# Interface mutations in a minibinder against a protein-glutamate O-methyltransferase

The target was a protein-glutamate O-methyltransferase from Eubacteriales, possibly a single domain of it.

Target sequence: MRLPEGARLIRFTNEEFTQLITYMSGQYGIDLSKKKILAECRMNGELEKRGNISMGEYMRQMEMDRTKQLESILLNRLTTNYTYFMREPKHFDFLREKILPNIKPEWGRISYQIWCAGCSSGEECYTLAMLLQDYKDQGGWLPSFSIVGTDISEQALAVAQKGRYPVRELENIPALWQQKYLSMDEAGTSFDIGRAIREKVRFQRMNLLKPSVGLGQYDLVLCRNVMIYFNEESRKKLIEKLYRALKPGGYLFVGHTELLPRNHELFEYVCPAVYRK

Starting binder sequence: DPFYFFRSPEDLLRFLRRFGANNPFVQELIQALEQGEDDDDEALFFDAADFVNRLIRAARRRRRRR

Backbone model:
């Protein structure tokens, strides 16, 4: 296995990169200024497919595109991240061992509501749904629960809504969950999320920086592996939005590379990557 | 699929150092992967691996036509 001798990456000129980062920051609050090689890798397939055009030519065609399809593709490529089931498993251990056992029947809880902010292709949402259902199936007490996954990428949400994944993604899913909550195809190449799990999860397109009205609705918010893409001003606004979306005593999970300061003014530190309102 | 040929950032780096060191963009990619300038090293790995996998697969198709 060798890298081809003539291997190429379509490179951005300084002017093209400046145009791109200004556009992404202005339209979406996304900071790509330190991520040129990453953006070049992400866009290369789309530029190559269109006749090895430059990023500048892509952006010019995008401005003329009344369908907004080129803009949707750009956004999908620059904001959608590969993810997988059980990513950052310590969060799920904390949920099962520290959060769920403290939910008491005598408190009259009607539902347990979760928001996955930046859910990508849906693996995070379905991991949570399987975990919660397994907790109930093992005799744990939990009221009804619901999970809403939001993302700005229509293409990622289409994958999430379909709820079908290649067999390679089974690797991190416990065997018992595979048997109880999933359906394999006959060829053994893909699997579907079972209906009982799919019914617990809803997907919705959302720009995290736009105003919303979901105040104080959630017991748990996950915003993992998303904030690393926002500039400082937008990250601050997002954190305030996540705080307002949580019920008093609700939890926030962030990615392990996205830690808040220990003395954050809004959130109480609980343990690494886990915060409380 | 970033995992088509590579299982970890270390696997990808070994390949790039061995077979791509004379390629300018590959040197930039190696430096980015080594330095961890991005707070999320997984994101860079997934994108780099996916791109490199496509390059290798395209080269294999060209060799079969010869």
């Amino acid at each position: 296995m060798r890298l081809p001798e003539g291997a190429r990456l379509i490179r951005f000129t300084n002017e093209e990169f400046t145009q791109l980062i200004t556009y992404m920051s202005g339209q979406y609050g996304i900071d790509l200024s330190k991520k040129k090689i990453l953006a070049e890798c992400r866009m290369n397939g789309e530029l190559e497919k269109r006749g090895n055009i430059s990023m500048g030519e892509y952006m010019r065609q995008m401005e003329m595109d009344r369908t907004k399809q080129l803009e949707s593709i750009l956004l999908n490529r620059l904001t959608t991240n590969y993810t997988y089931f059980m990513r950052e498993p310590k969060h799920f251990d904390f949920l099962r061992e520290k959060i769920l056992p403290n939910i008491k029947p005598e408190w009259g809880r009607i539902s347990y509501q979760i928001w996955c902010a930046g859910c990508s292709s849906g693996e995070e949402c379905y991991t949570l749904a399987m975990l919660l259902q397994d907790y109930k199936d093992q005799g744990g007490w939990l009221p009804s629960f619901s999970i809403v996954g939001t993302d700005i990428s229509e293409q990622a949400l289409a994958v999430a809504q379909k709820g079908r994944y290649p067999v390679r993604e089974l690797e991190n899913i416990p065997a018992l969950w595979q048997q109880k909550y999933l359906s394999m195809d006959e060829a053994g190449t893909s699997f579907d999320i079972g209906r009982a799990i799919r019914e617990k999860v809803r997907f919705q397109r959302m720009n995290l920086l736009k105003p919303s009205v979901g105040l104080g609705q959630y017991d748990l918010v996950l915003c993992r592996n998303v904030m690393i893409y926002f500039n400082e001003e937008s990250r601050k606004k997002l954190i305030e939005k996540l705080y307002r979306a949580l019920k008093p005593g609700g939890y926030l999970f962030v990615g392990h590379t996205e830690l808040l300061p220990r003395n954050h003014e809004l959130f109480e530190y609980v343990c690494p990557a886990v915060y409380r309102k | 699929d970033p995992f088509y040929f590579f299982r970890s950032p270390e696997d990808l780096l070994r390949f790039l150092r061995r077979f791509g060191a004379n390629n300018p963009f590959v040197q930039e990619l190696i430096q980015a992967l080594e330095q961890g300038e991005d707070d999320d090293d997984e994101a860079l790995f997934f994108d780099a691996a996916d791109f490199v996998n496509r390059l290798i697969r395209a080269a294999r198709r060209r060799r079969r036509r010869r």

All structures and effects on binding were computed, not measured.

## The target's N-terminus and the start of binder helix 3

The first mutant was Phe19Ile + Ala43Val. Phe19, in binder helix 1, had rested against target Arg2, while Ala43, in helix 3, had grazed target Leu38 and Tyr229. With these mutations applied, binding was predicted to weaken. Ile19 reached target Met1, Arg2 and Leu3, but Val43 made only glancing contacts and binder Leu44 lost target Leu38. The branched side chains may have disturbed neighboring packing, and the starting design remained the parent.

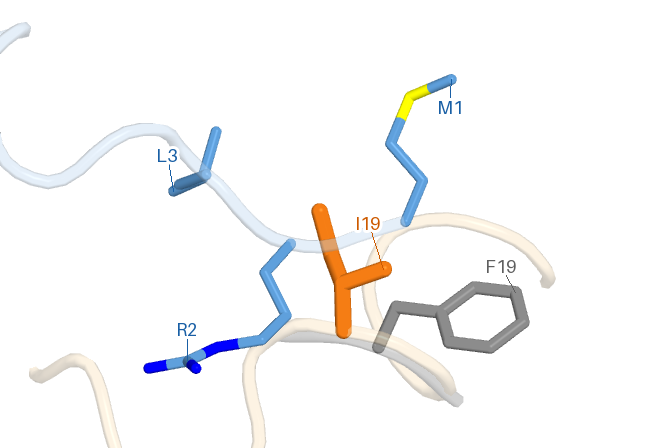
Phe19Ile beside target Met1, Arg2 and Leu3, with the old side chain in gray, the new one in orange and target residues in blue. Only one of the repeated predictions is pictured each time, with dashes for its possible hydrogen bonds; the discussion ignores those that don't recur across predictions.

Ala32Leu + Glu42Gln + Arg60Met followed. Glu42 had formed a hydrogen bond to target Tyr84 and a salt bridge with target Arg87; Ala32 and Arg60 had brushed target Ile37 and Met1, respectively. Per the model, this combination probably lowered affinity. Gln42 traded its polar contacts for packing on target Tyr82, Leu32 gained nothing, and Met60 had no stable partner. Losing the charge opposite Arg87 was a plausible cause, though it was not tested alone.

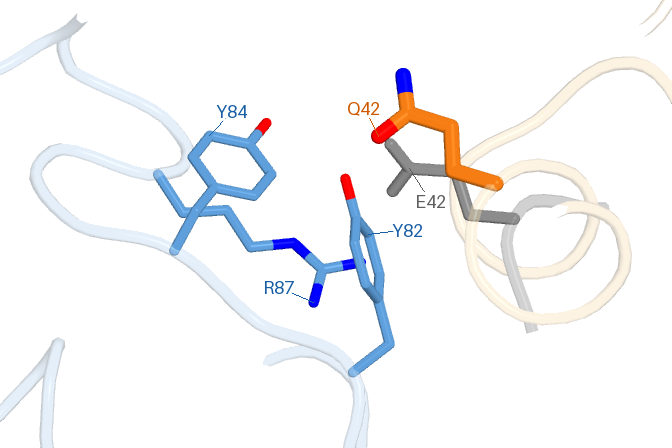
Glu42Gln with target Tyr82, Tyr84 and Arg87.

Phe46His + Asp47Ala + Ala58Lys altered helix 3. Phe46 had lain against target Tyr82 and Tyr84, Asp47 had paired with target Arg42, and Ala58 had made no lasting contact. The computed verdict was stabilizing, and this mutant became the parent. His46 kept Tyr82, Ala47 still packed on Arg42, and Lys58 formed a salt bridge with target Glu48. That new pair may have outweighed the one surrendered, although the three contributions could not be separated.

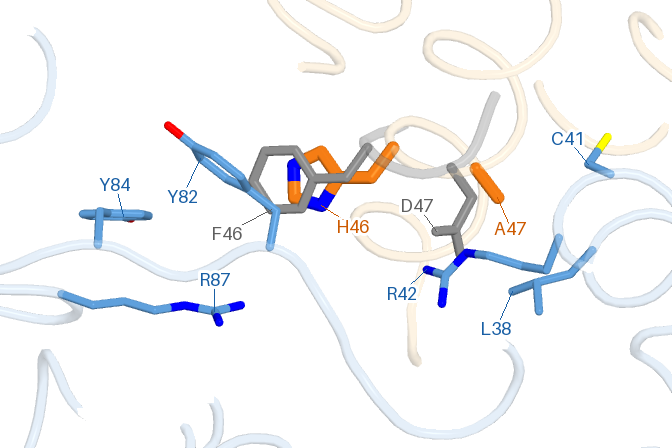
Asp47Ala and Phe46His near target Arg42, Tyr82 and Tyr84.

In Phe19His + Ala43Asp, the replaced residues had packed on target Arg2 and lightly touched the patch around target Leu38 and Tyr229, respectively. Predicted association was on par with the parent, which was retained. His19 hydrogen-bonded to the target's Met1 backbone, and Asp43 engaged target Arg42 and Tyr229. Binder Asp40, however, lost its own hydrogen bond to Tyr229, suggesting that the gain was partly an exchange.

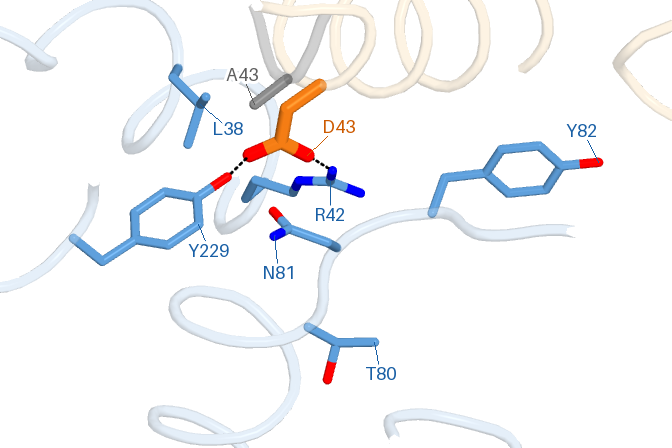
Ala43Asp among target Leu38, Arg42 and Tyr229.

## Charged positions in helices 2 and 3

Asp38Lys reversed a charge in helix 2, at a position with no persistent target contact. Recognition of the target was predicted to improve, and the mutation was carried forward. Lys38 made no steady contact either, but binder Asp41 gained a salt bridge with target Lys35 and Ala32 settled against target Ile37, while Asp40 lost target Ile228 and Tyr229. The effect seemed indirect, perhaps reflecting reduced repulsion within this very acidic stretch of the binder.

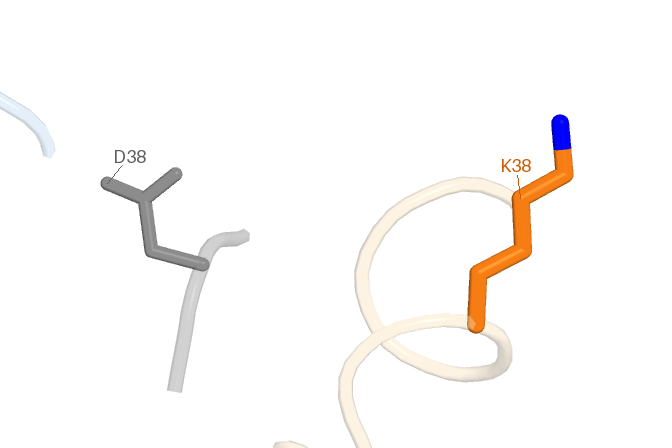
Asp38Lys, with the old binder laid onto the new pose and no target residue close enough to be drawn.

Glu28Arg + Arg54Ala + Ile56Leu came next. In the parent, Glu28 had paired with target Arg11, Arg54 had paired with target Glu48, and Ile56 had packed on target Met1. Against the parent, this mutant lost on predicted affinity. Arg28 faced the like charge of Arg11, Ala54 had no partner, and Leu56 only skimmed target Arg2 and Leu3. Each mutation removed an interaction, so any could have contributed.

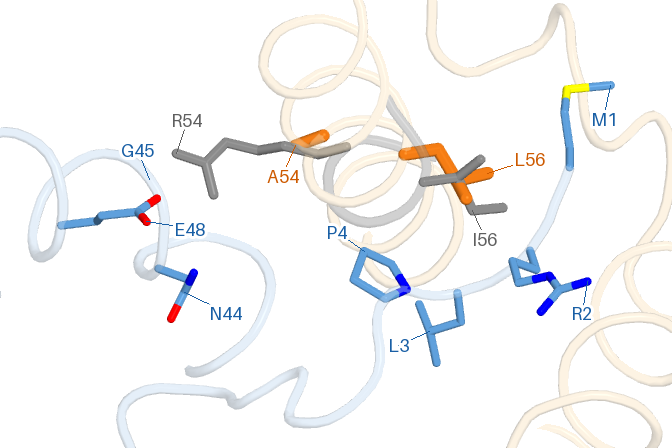
Ile56Leu and Arg54Ala near target Met1, Arg2, Leu3 and Glu48.

## Contacts around target Met1 and Tyr82

Phe15Tyr + Phe19Tyr + His46Phe exchanged aromatic rings. Phe15 had covered target Met1, Arg2 and Leu3, Phe19 had touched Arg2, and His46 had met target Tyr82. With these changes, modelled binding persisted essentially unchanged, and the parent was kept. Tyr15 added a hydrogen bond to the Met1 backbone, Tyr19 packed on Met1 and Arg2, and Phe46 stayed on Tyr82. These sites apparently accepted similar rings interchangeably.

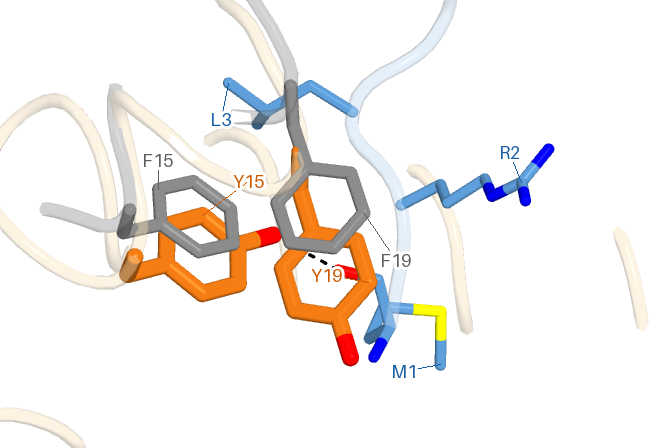
Phe15Tyr and Phe19Tyr beside target Met1, Arg2 and Leu3.

Ala43Asn replaced a methyl group that by then packed on target Tyr229. According to the model, it probably did not alter affinity, and it was not adopted. Asn43 hydrogen-bonded to target Asn81, Tyr229 and the Tyr82 backbone, while binder Pro2 lost Tyr82 and Asn23 lost the target's Ala7 backbone. Those losses, together with the cost of stripping water from an amide, may have cancelled the gain.

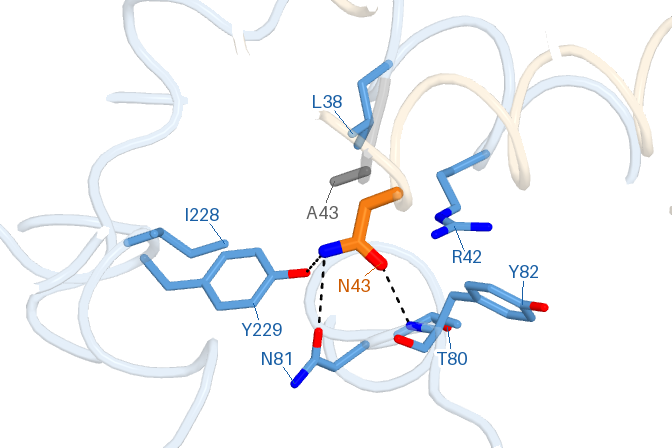
Ala43Asn with target Asn81, Tyr82 and Tyr229.

## The target's Arg42–Glu48 helix and N-terminal loop

Arg54Leu removed the arginine that had paired with target Glu48. The computed effect on binding was destabilizing. Leu54 found no stable partner, and binder Pro2, Phe5 and Asn23 also lost contacts. This single mutation, consistent with the earlier mutant containing Ala54, suggested that a hydrophobic side chain could not replace the long, positively charged one.

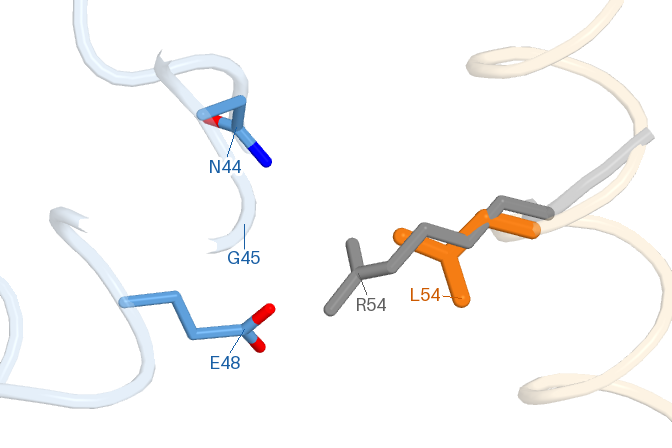
Arg54Leu near target Asn44, Gly45 and Glu48.

Phe19His, made alone, changed the ring that had rested on target Arg2. For this binder, predicted association was comparable to that of the parent, which stayed in place. His19 only grazed target Met1, Arg2 and Leu3, implying that close packing at this position contributed little.

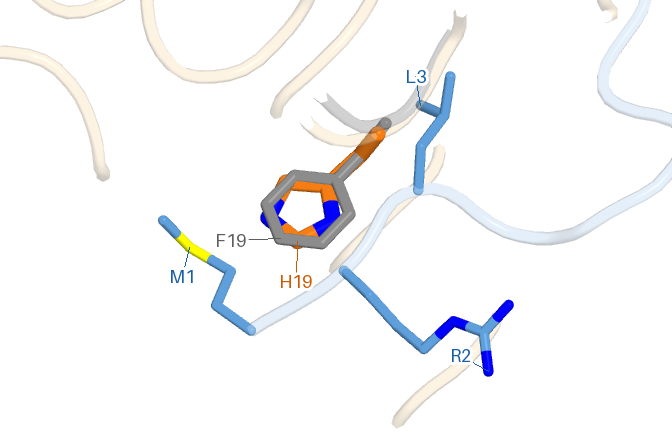
Phe19His beside target Met1, Arg2 and Leu3.

Ala47Leu enlarged a side chain that had sat against target Arg42. Recognition was predicted to deteriorate sharply. Leu47 contacted both target Leu38 and Arg42, but binder Asp1 lost its salt bridge with target Arg168, Pro2 and Phe3 left target Tyr82, and Glu28 lay near the like charge of target Glu40. The added bulk probably shifted the binder, costing more at a distance than it gained locally.

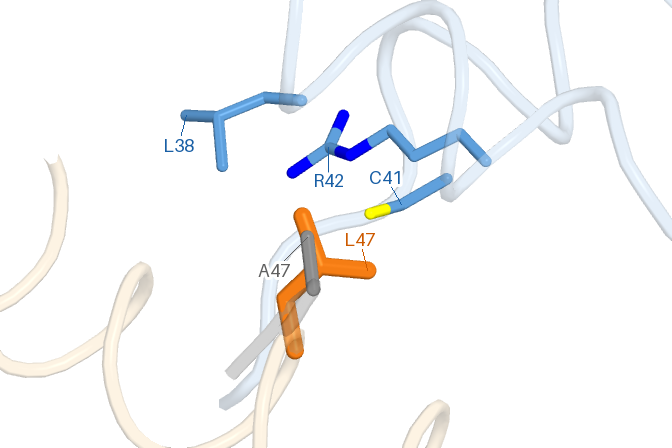
Ala47Leu against target Leu38, Cys41 and Arg42.

Pro2Trp + Ala32Ile + Lys58Asn affected residues that had contacted target Tyr82, Ile37 and Glu48, respectively. The mutant fell far behind the parent in predicted affinity. Trp2 made no lasting contact, Ile32 stayed on Ile37, and Asn58 offered Glu48 a hydrogen bond in place of a salt bridge. Binder Asp1 and Phe5 also lost their partners, so a displaced N-terminal loop and weaker charge pairing were both plausible causes.

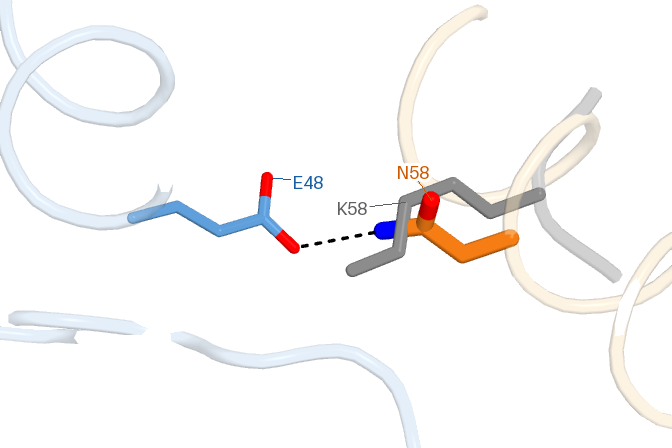
Lys58Asn opposite target Glu48.

In His46Gln + Leu55Lys + Arg60Glu, the original residues had packed on target Tyr82, packed on target Leu3 and brushed target Met1, respectively. With all three applied, binding was expected to hold steady, and the parent was retained. Gln46 kept Tyr82 and hydrogen-bonded to its backbone, while Glu60 had no partner. Lys55 left Leu3 for target Ala7, the Arg8 backbone and a salt bridge with Glu48, possibly compensating for the lost hydrophobic contact.

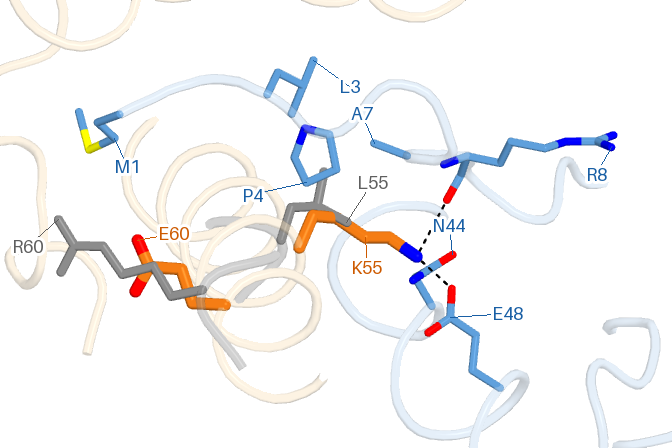
Leu55Lys and Arg60Glu near target Leu3, Ala7, Arg8 and Glu48.

## Binder helices and loops facing target Tyr229, Glu48 and Arg11

Leu13Ile + Ala43Asn combined a helix 1 position lacking steady target contact with the alanine on target Tyr229. Per the model, affinity was probably unaffected, so neither mutation was kept. Ile13 remained uninvolved, and Asn43 again bonded to target Asn81, Tyr82 and Tyr229 while binder Pro2 and Asn23 lost contacts. The same trade-off appeared to operate as with Ala43Asn alone.

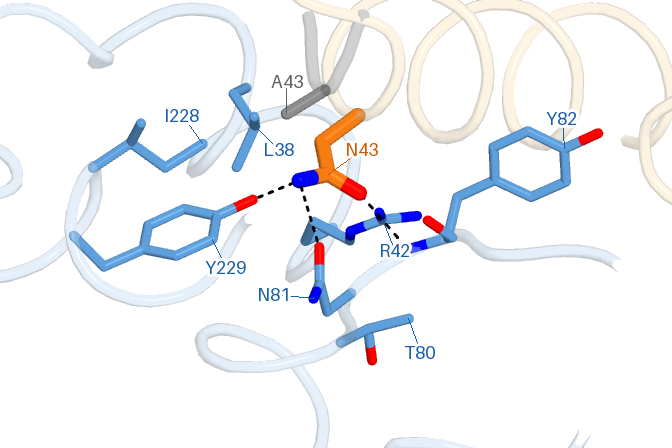
Ala43Asn among target Asn81, Tyr82, Ile228 and Tyr229.

Phe3Tyr + Leu55Ala + Lys58Glu replaced residues that had engaged target Tyr82, Leu3 and Glu48, respectively. The combination was computed to be destabilizing. Tyr3 kept Tyr82 and reached target Arg168, but Ala55 only skimmed target Pro4 and Ala7, and Glu58 had no stable partner. Binder Asp1 and Asp41 also lost salt bridges. Shortening residue 55 and placing an acid near Glu48 were both likely liabilities.

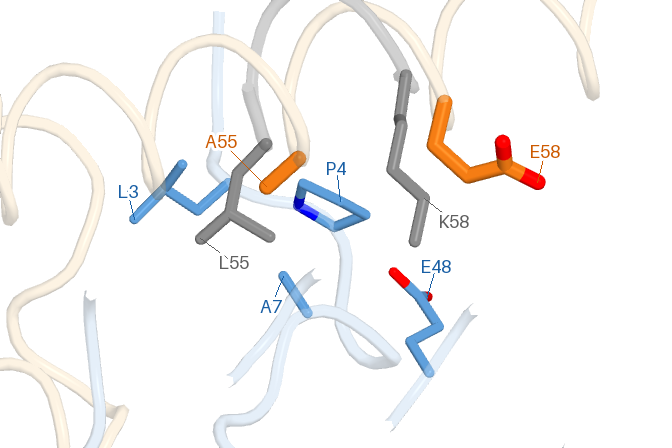
Leu55Ala and Lys58Glu near target Leu3, Pro4, Ala7 and Glu48.

Asn23Leu + Glu28Asp changed a loop residue that had hydrogen-bonded to the target's Ala7 backbone and the acid paired with target Arg11. Predicted association was favored over the parent, and both mutations were adopted. Leu23 only lightly touched target Leu3 and Ala7, while Asp28 preserved the salt bridge. Binder Phe25 moved from Arg11 onto target Ala7 and Arg8, and Leu29 replaced Ala32 on target Ile37. Helix 2 may have seated better, though neither mutation could be credited alone.

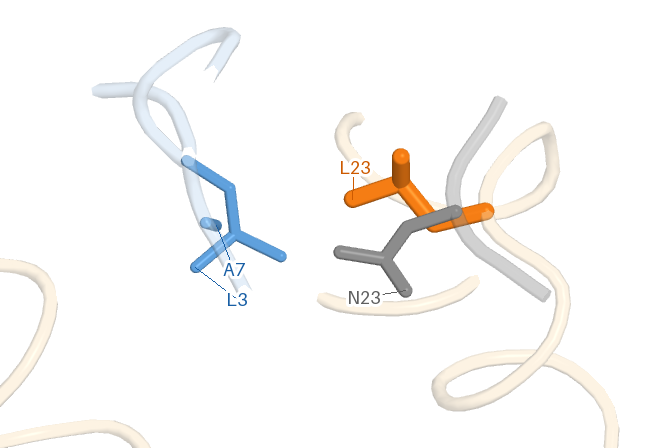
Asn23Leu beside target Leu3 and Ala7.

## What the predictions favored

The best design carried Asn23Leu + Glu28Asp + Asp38Lys + Phe46His + Asp47Ala + Ala58Lys. It was predicted to bind far better than the starting design, with a confidently modelled interface.

Final binder sequence: DPFYFFRSPEDLLRFLRRFGANLPFVQDLIQALEQGEKDDDEALFHAAADFVNRLIRKARRRRRRR

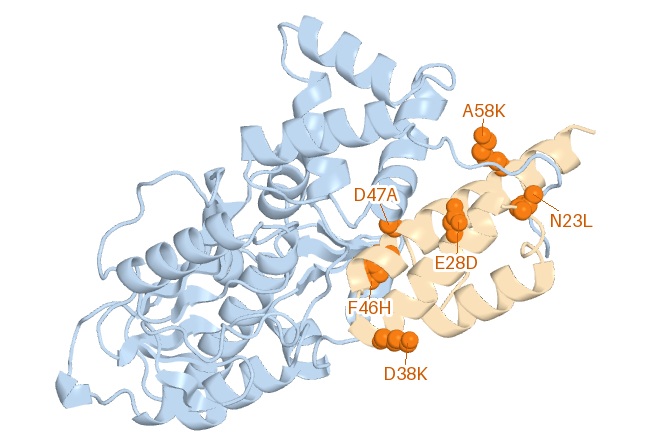
The final complex, with the target in pale blue, the binder in pale orange and side chains that differ from the start as orange spheres.

The predictions favored a hydrophobic face flanked by complementary charges. Binder Phe5, Phe15, Leu55, Ile56 and Ala59 covered the target's N-terminal residues, Phe25 and Phe51 met target Leu9, and Leu29 and Leu44 packed on target Ile37 and Leu38. Pro2, Phe3 and His46 gathered around target Tyr82. Basic side chains at binder positions 54 and 58 suited target Glu48, while acids at 1, 28 and 42 suited target Arg168, Arg11 and Arg87. Of these charges, only Arg54 was removed in isolation.

A small residue was favored at binder position 47, and lysine was preferred to aspartate at 38 despite making no direct contact. Positions 19 and 46 tolerated several side chains, and extra hydrogen bonds from position 43 brought no net predicted gain. The changes to avoid were leucine-sized bulk at 47, loss of the positive charge at 54 and, on the evidence of combined mutations, breaking the other charge pairs named above or dislodging the binder's N-terminal loop.